Biochemist: The site on competence protein ComK, from Bacillales, mixes greasy side chains with acidic and basic ones across strands and loops. How can a nanobody cover the greasy parts without leaving buried polar groups unpaired?

The target sequence is: MQKNYYVEKKMILMMGEYDHYGKQCARVMAGKSSFLVDRTPLQLLDDTLTYIGFDLRGAMASAKLILGERAWCPIIVNPYLGICLFPNKSPYNADCIWFNPEHIVRTKALRNKTEVELSNGLSIIVDSKLTFFNNRIHKANQLMQISMERGNHPGPILFCLEPKKRHQITKEKTGKYNFSNLADSQKIKESIGSID

The starting nanobody is: QVQLVESGGGLVQPGGSLRLSCAASGRGFSRLTMNWVRQPPGKGLEWVSGINSGGSLLTYADSVEGRFTIIRDNDKKMVYLQMTSLKTEDTAVYYCAKGALFFDLDELEYEGQGTQVTVSS

Modelled complex:
């Protein structure tokens, strides 16, 4: 059993699984491998997020706000690698499974359940109606799309205009900075980038 | 410690149906991942199907997908394997086993005598 795991692009899904002592762990499928991690699925998600400077509570809250939904929201686990996961039911249900939509090749109805073809060639059957499961995939893709768009265009310039000091480089054509008047500039003032 | 007893096997014709049962005793059954494995005559074990503790995820070997259905009832401490469209190559001793989904066969724990399924004309 691994002590730690951070969600990576090849992760297909994860779910809760109890060890020999009845402790809930996370069963992870990544590529063609399956392994047990000594963390609950929610702890594993929070570990991944905190490792890159976020946390699970914030990711869940922002997803609900962005999507206008109150429950079972997908979450962005790593915005830099573009990793977004969605749950098939309440995240607090021990039977919750977290899916990476990038690893879902095909879905098909199987009576009142969903057959899911995964990127590693395995097909599994999930106890969810096809329309509900596909809606979760759509919401995950929607969340990622909206978040990436907003991150690239952080909103109207209606905020404070106290920019950080940053050299106004003339596109680095010469590698030199222009300090003339500014000297004052003081100053060539640094252009402010909004970065989380 | 959970103990497992298989039943429901028998002789059927090709195309027939059969439902295997696995009765669990002891505590903690509702937390176990459960599997069916089989041993064809003169061959090693092969995995057939698995179901996670809450029943939300089901898995099947390619050879049985679409024909077999795994079912669990945590209140009754039972696991079933509903088999349809049976073929002669389904002839085997069937065992229920506890252990992980997406597994190595070495990690599955089975203790019962198994139940014989024979498919022949």
């Amino acid at each position: 059993m691994q002590k730690n795991y951070y969600v990576e692009k090849k992760m297909i899904l994860m779910m809760g699984e109890y060890d020999h002592y009845g402790k809930q762990c996370a069963r992870v499928m990544a590529g063609k491998s399956s392994f047990l991690v000594d963390r609950t699925p929610l702890q594993l998600l929070d570990d991944t997020l905190t490792y890159i400077g976020f946390d699970l509570r914030g990711a869940m809250a922002s997803a609900k706000l962005i999507l206008g939904e109150r429950a079972w929201c997908p979450i962005i686990v790593n915005p830099y690698l573009g990793i977004c996961l969605f749950p098939n039911k309440s995240p607090y249900n021990a039977d919750c499974i977290w899916f990476n939509p990038e690893h879902i090749v095909r879905t098909k109805a199987l009576r009142n359940k969903t057959e899911v073809e995964l990127s590693n060639g395995l097909s599994i059957i999930v106890d969810s109606k096809l329309t509900f499961f596909n809606n979760r995939i759509h919401k995950a893709n929607q969340l990622m799309q909206i978040s990436m768009e907003r991150g690239n265009h952080p909103g109207p310039i209606l905020f404070c205009l106290e920019p950080k000091k940053r050299h106004q480089i003339t596109k680095e054509k010469t590698g030199k900075y222009n300090f003339s008047n500014l000297a004052d500039s003081q100053k060539i003032k640094e252009s402010i980038g909004s970065i989380d | 410690q959970v103990q497992l007893v298989e039943s429901g096997g028998g002789l059927v014709q090709p195309g027939g149906s059969l439902r295997l049962s696995c009765a669990a005793s002891g505590r903690g059954f509702s937390r176990l991942t459960m599997n069916w494995v089989r041993q064809p005559p003169g061959k090693g074990l092969e995995w057939v199907s698995g179901i996670n503790s809450g029943g939300s995820l089901l898995t099947y070997a390619d050879s049985v997908e679409g024909r077999f259905t795994i079912i669990r009832d945590n209140d009754k401490k039972m696991v079933y394997l509903q088999m349809t469209s049976l073929k002669t190559e389904d002839t085997a001793v069937y065992y229920c086993a506890k252990g992980a989904l997406f597994f190595d066969l070495d990690e599955l724990e089975y203790e019962g005598q198994g139940t014989q399924v024979t498919v022949s004309s």

Structural biologist: We can compare variants, bearing in mind that every structure and outcome here is computed, not measured. Numbering runs sequentially along each chain, with no antibody scheme. Each step changes the binder, starting from the best design so far, and is judged against that design.

Biochemist: What does T33Y do?

Structural biologist: It ranks lower. The binder's T33 only grazes target E17, and with tyrosine there the binder cannot be placed reliably. The ring may be too large for that spot. We keep the starting design.

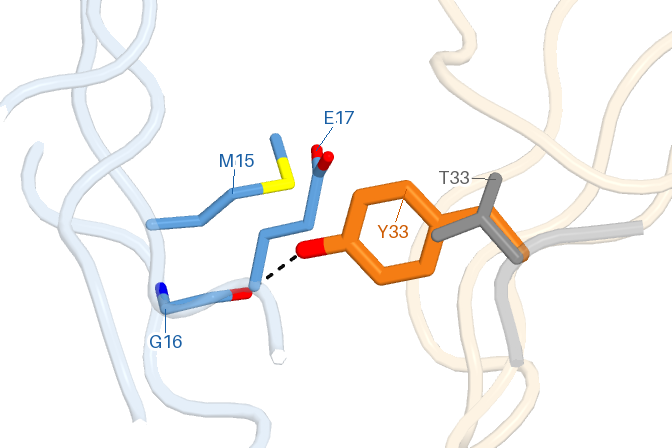
T33Y is shown near target M15, G16 and E17, with the old side chain gray, the new one orange and target residues blue. Dashes in these pictures mark polar contacts in a single prediction; the text follows the consensus of the predictions, so the two can differ.

Biochemist: And G54Q/L101D?

Structural biologist: Predicted binding is greatly reduced, with no dependable pose. Beforehand, the binder's G54 backbone hydrogen-bonds to target D95, and its L101 rests against target M15. Glutamine may crowd the loop, and aspartate is a poor partner for methionine, but their effects cannot be separated here.

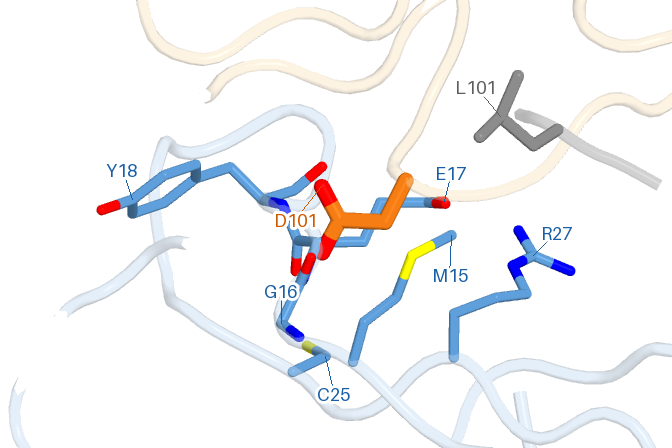
L101D is overlaid on the earlier pose, near target M15, E17 and R27.

Biochemist: How does L58M/A100S fare?

Structural biologist: It ranks higher and becomes the best design so far. Methionine keeps leucine's backbone hydrogen bond with target I125 and its packing against target K113 and I125, while also reaching D127. At binder position 100, alanine hardly meets target E17 and R27, whereas serine hydrogen-bonds to both. Either the flexible chain or the added hydroxyl could be responsible.

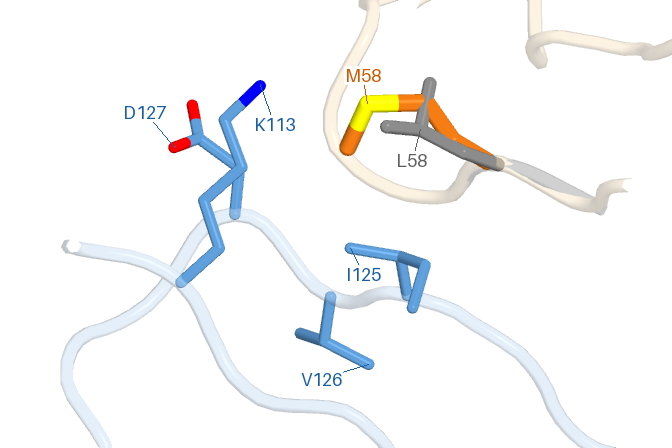
L58M is shown beside target K113, I125 and D127.

Biochemist: What about M58I on that design?

Structural biologist: The modelled interface deteriorates. The backbone bond to target I125 survives, but packing against target K113, I125 and D127 disappears. Isoleucine branches close to the backbone and probably lacks methionine's reach. The binder keeps M58.

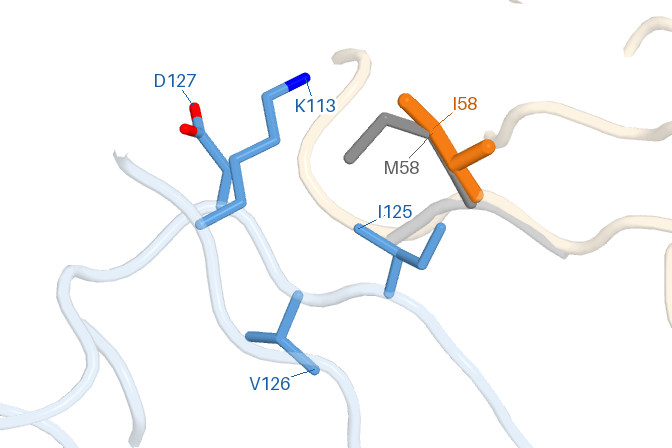
M58I is shown with target K113, I125 and D127.

Biochemist: Suppose we take G55R/L57F/M58D.

Structural biologist: That ranks far lower, and no convincing complex emerges. In the binder, G55 lies at the edge of target D95 and D127, L57 sits against target I97 and I124, and M58 covers target I125. Extra bulk at the first two positions or a carboxylate at the third could each disrupt this stretch.

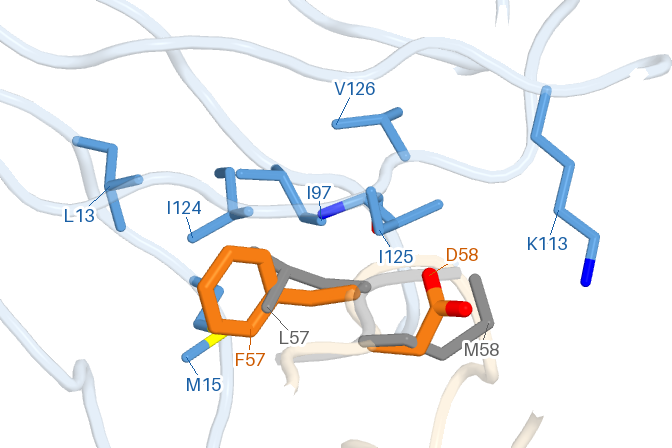
L57F and M58D are overlaid on the earlier pose, near target I97, K113, I124 and I125.

Biochemist: What does R31T give?

Structural biologist: Predicted binding is essentially unchanged. Threonine still leans on target Y18, though it loses arginine's hydrogen bond to the backbone of target G22. That bond apparently contributes little. The binder retains R31.

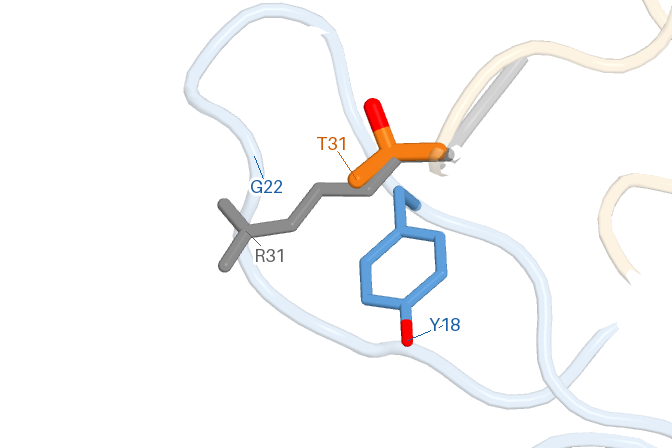
R31T is shown near target Y18 and G22.

Biochemist: What happens with S53F/M58L/F103G?

Structural biologist: The modelled interface improves, and all three changes carry forward. Where serine only brushes target Y18, phenylalanine lies against Y18, A94 and D95, plausibly burying more surface. Leucine keeps the contacts with target I125 but gives up K113 and D127, and binder position 103 has no consistent contact either way.

Elsewhere, binder S56 gains a hydrogen bond to target K89 and loses one to the D95 backbone. Binder S100 loses its bonds to target E17 and R27, while R27 gains packing from binder F102 and a salt bridge with binder E107. The new ring is an attractive explanation, but this step does not isolate it.

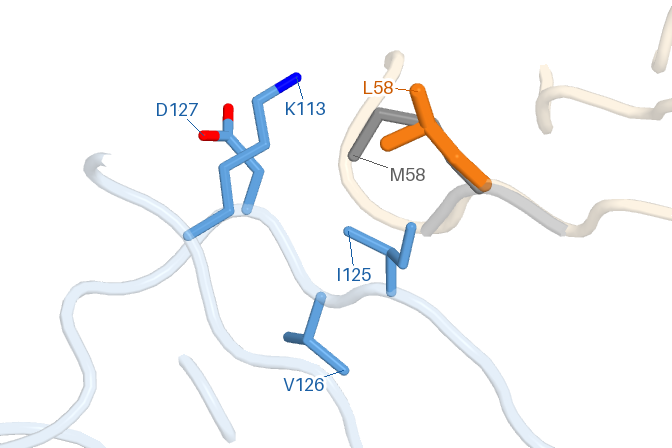
M58L is shown beside target K113, I125 and D127.

Biochemist: And F53P/L58E?

Structural biologist: The predicted effect is strongly negative, and the binder's placement becomes uncertain. Proline takes away the ring that covers target Y18 and constrains the binder's backbone, while glutamate puts a charge where leucine meets target I125. Either could be costly.

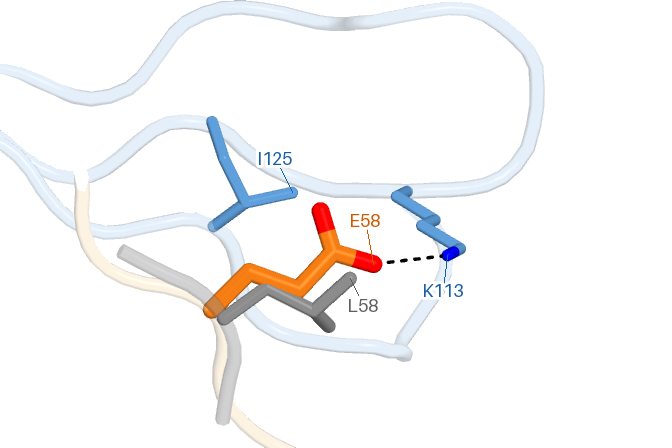
L58E is shown with target K113 and I125.

Biochemist: How about L58I/E109D?

Structural biologist: It ranks about level, so neither change is kept. Isoleucine preserves the backbone bond to target I125 but loses leucine's packing there. Neither acid at binder position 109 makes a lasting contact.

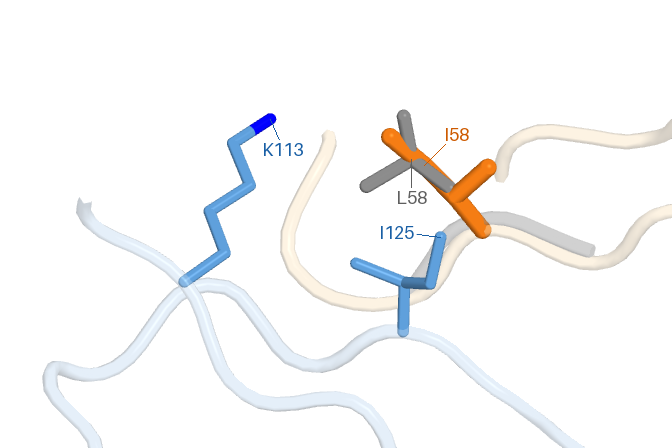
L58I is shown near target K113 and I125.

Biochemist: Where does G54I/S56Y/S100N land?

Structural biologist: It ranks much lower, and the complex cannot be modelled with confidence. Binder S56 uses its hydroxyl to bond with target K89 and D95, and its backbone to bond with target D95 and D127. Tyrosine probably cannot fit that compact network, and isoleucine at binder position 54 may crowd it too. Binder S100 only skims target E17, R27 and S34, but we cannot rule out a cost from asparagine.

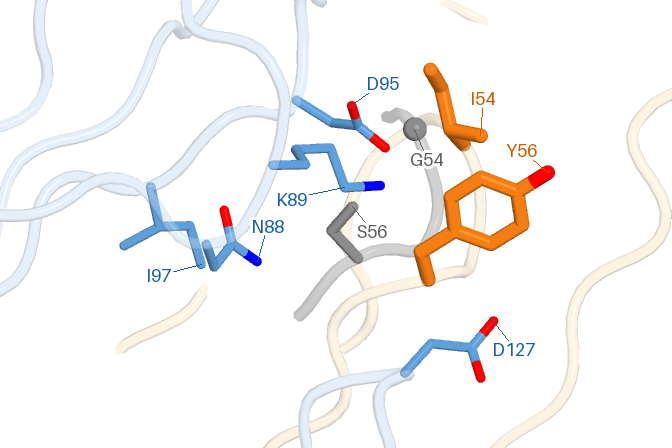
S56Y and G54I are shown near target K89, D95, I97 and D127.

Biochemist: What comes of G55L/L57F/F102R?

Structural biologist: It is predicted to bind much more weakly, with no trustworthy pose. Before the changes, binder L57 contacts target M15, I97 and I124, and binder F102 contacts target M15, R27, M29 and S34. Arginine would bring charge to those methionines, next to another arginine. Enlarging binder L57, or G55 beside target D95 and D127, might also spoil the fit.

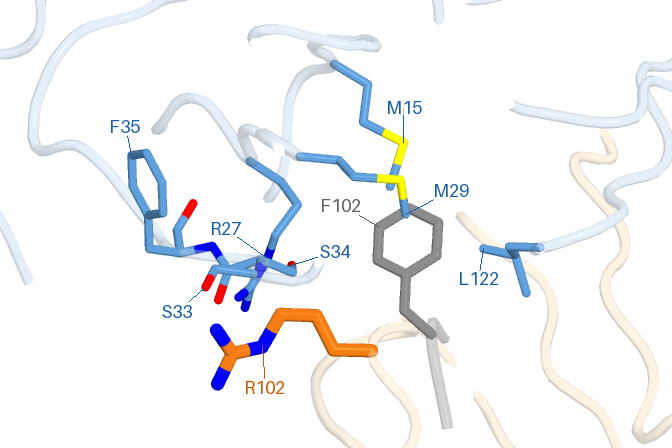
F102R is overlaid on the earlier pose, near target M15, R27, M29 and S34.

Biochemist: And L58I alone?

Structural biologist: Predicted binding stays about the same, and the binder keeps L58. Again the backbone bond to target I125 remains while the packing goes. Isoleucine ranks below methionine in the earlier background, perhaps because methionine has more packing to lose than leucine does here.

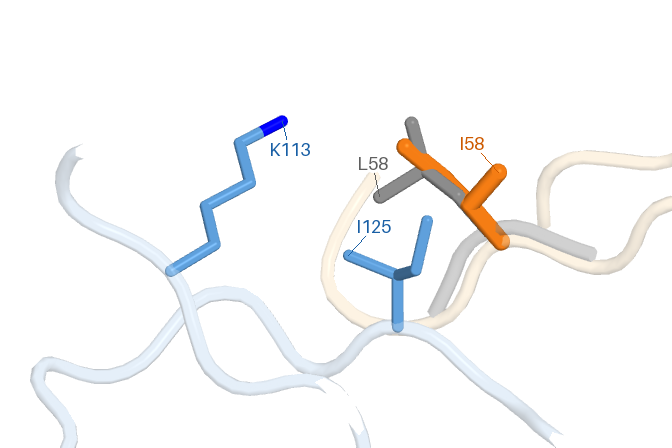
L58I is shown beside target K113 and I125.

Biochemist: What does S100R do?

Structural biologist: The predicted effect is positive, making this the best design so far. Serine has only glancing contacts, whereas arginine lies against target R27, despite their shared positive charge. Binder S56 regains its bond to the target D95 backbone and meets target I97. Binder F102 trades target M15 and R27 for I124, and binder E107 loses its salt bridge to target R27. Arginines can stack, so that contact or the wider rearrangement may outweigh the repulsion, but the contacts do not settle why.

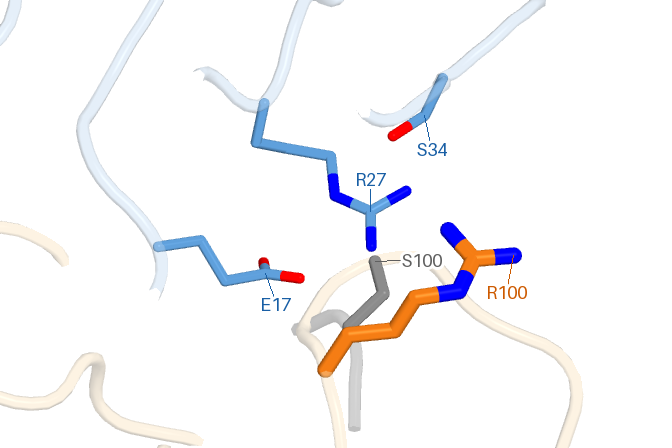
S100R is shown with target E17, R27 and S34.

Biochemist: How does G54K/L57F fare?

Structural biologist: The modelled interface deteriorates sharply, leaving no reliable pose. Lysine might seem a good partner for target D95, which binder G54 grazes, but the loop may need glycine's small size or backbone freedom. Phenylalanine may also overfill leucine's place against target I97 and I124. Every variant with L57F so far ranks far lower, though each also replaces a glycine.

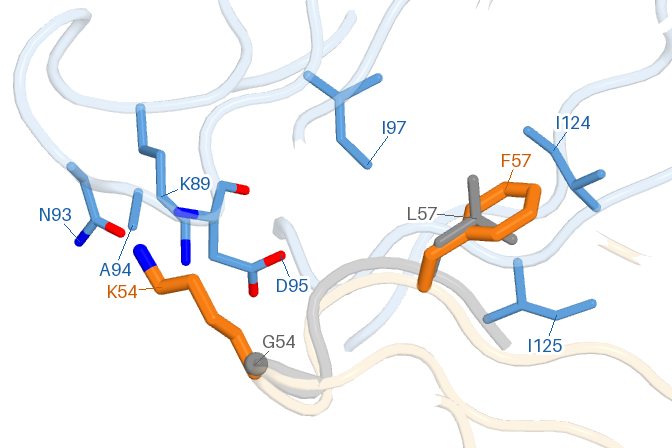
L57F and G54K are overlaid on the earlier pose, near target D95, I97 and I124.

Biochemist: And S56A/L58H?

Structural biologist: Predicted binding is reduced. Alanine keeps the backbone bonds to target D95 and D127 and rests against D95 and I97, but the hydroxyl's bonds to target K89 and D95 are gone. Histidine preserves the contacts with target I125 and adds packing and a hydrogen bond to target K113. The missing hydroxyl seems the likelier cause, although the two changes are not separated.

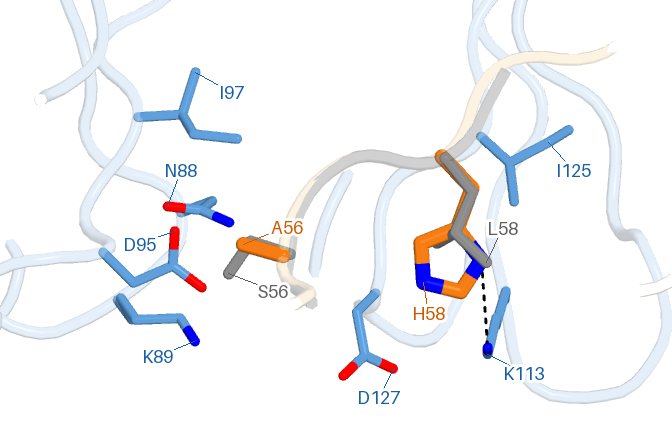
S56A and L58H are shown near target K89, D95, K113 and I125.

Biochemist: What about N52R/F102L?

Structural biologist: That design is predicted to bind far more weakly. Arginine replaces asparagine's hydrogen bond to target D95 with a salt bridge, touches target M15 and bonds to the target G16 backbone. Leucine, however, scarcely reaches target M29, L122 and I124, which phenylalanine covers. Binder S56 also loses its contacts with target K89 and I97, while binder R100 gains one with target E17. The new contacts apparently cannot make up for lost hydrophobic cover and a disturbed polar network.

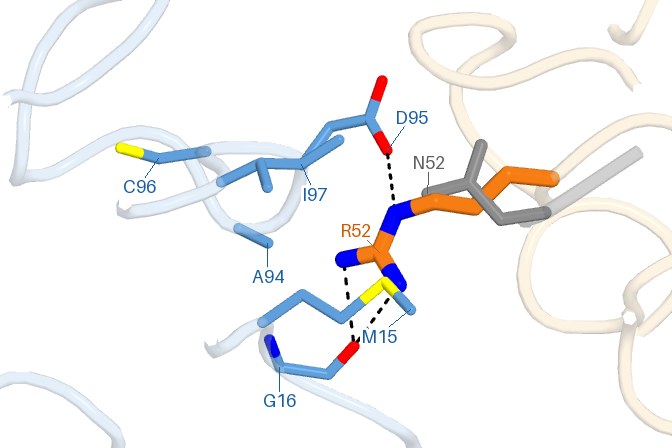
N52R is shown beside target M15, G16 and D95.

Biochemist: Suppose we take L57K/L58F/R100L.

Structural biologist: It ranks far lower, without a credible placement. Lysine would put a charge against target I97 and I124, which seems a likely cause. Phenylalanine also adds bulk beside target I125, and leucine replaces the arginine lying against target R27, so the blame may be shared.

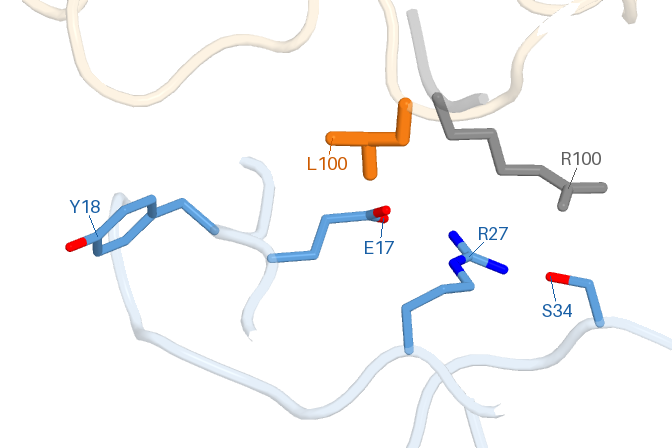
R100L is overlaid on the earlier pose, near target E17, Y18, R27 and S34.

Biochemist: And G54K alone?

Structural biologist: The predicted effect is strongly negative. Glycine makes only slight contact with target D95, yet with lysine the pose becomes uncertain. This change is therefore damaging even without L57F. Variants with glutamine or isoleucine here also rank far lower, which suggests a limit on space or backbone shape.

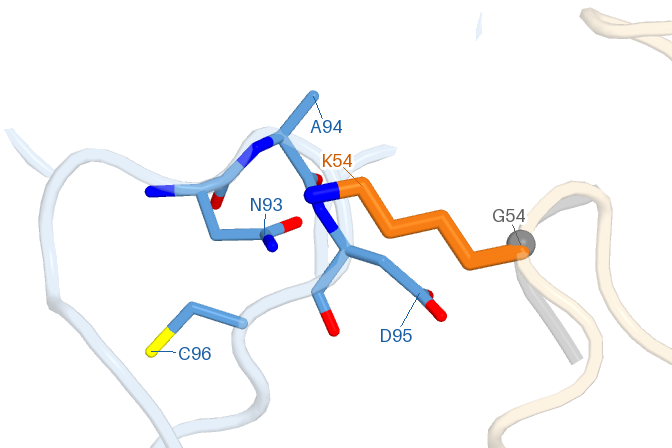
G54K is overlaid on the earlier pose, near target N93, A94, D95 and C96.

Biochemist: Which design ranks highest overall?

Structural biologist: The one carrying S53F/A100R/F103G relative to the start, with leucine back at position 58. It ranks far higher than the starting nanobody, and its predicted interface is moderately confident.

Its sequence is: QVQLVESGGGLVQPGGSLRLSCAASGRGFSRLTMNWVRQPPGKGLEWVSGINFGGSLLTYADSVEGRFTIIRDNDKKMVYLQMTSLKTEDTAVYYCAKGRLFGDLDELEYEGQGTQVTVSS

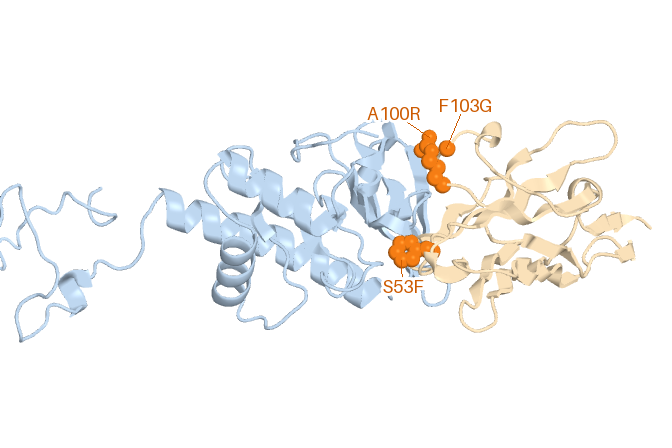
The whole final complex is shown with the target pale blue, the binder pale orange and the side chains that differ from the start as orange spheres.

Biochemist: So what does this target want from a binder?

Structural biologist: The predictions favor a compact polar loop around target D95, flanked by hydrophobic contacts. In the binder, that means N52 and the hydroxyl of S56 for hydrogen bonds, with glycine at 54 and probably 55. Binder F53 covers target Y18 and A94, binder L57 meets target I97 and I124, and binder F102 covers target M29, L122 and I124. Binder position 58 pairs its backbone with target I125 and suits leucine or methionine, with isoleucine about equal to leucine. At binder position 100, arginine is favored over serine despite the neighboring target R27.

The predictions disfavor bulk at binder positions 33 and 54 to 56, charge at 57, 58, 101 or 102, and loss of the ring at 53 or 102. Most of those warnings come from combined changes, so they are less certain than the ones against T33Y and G54K, each of which is seen alone.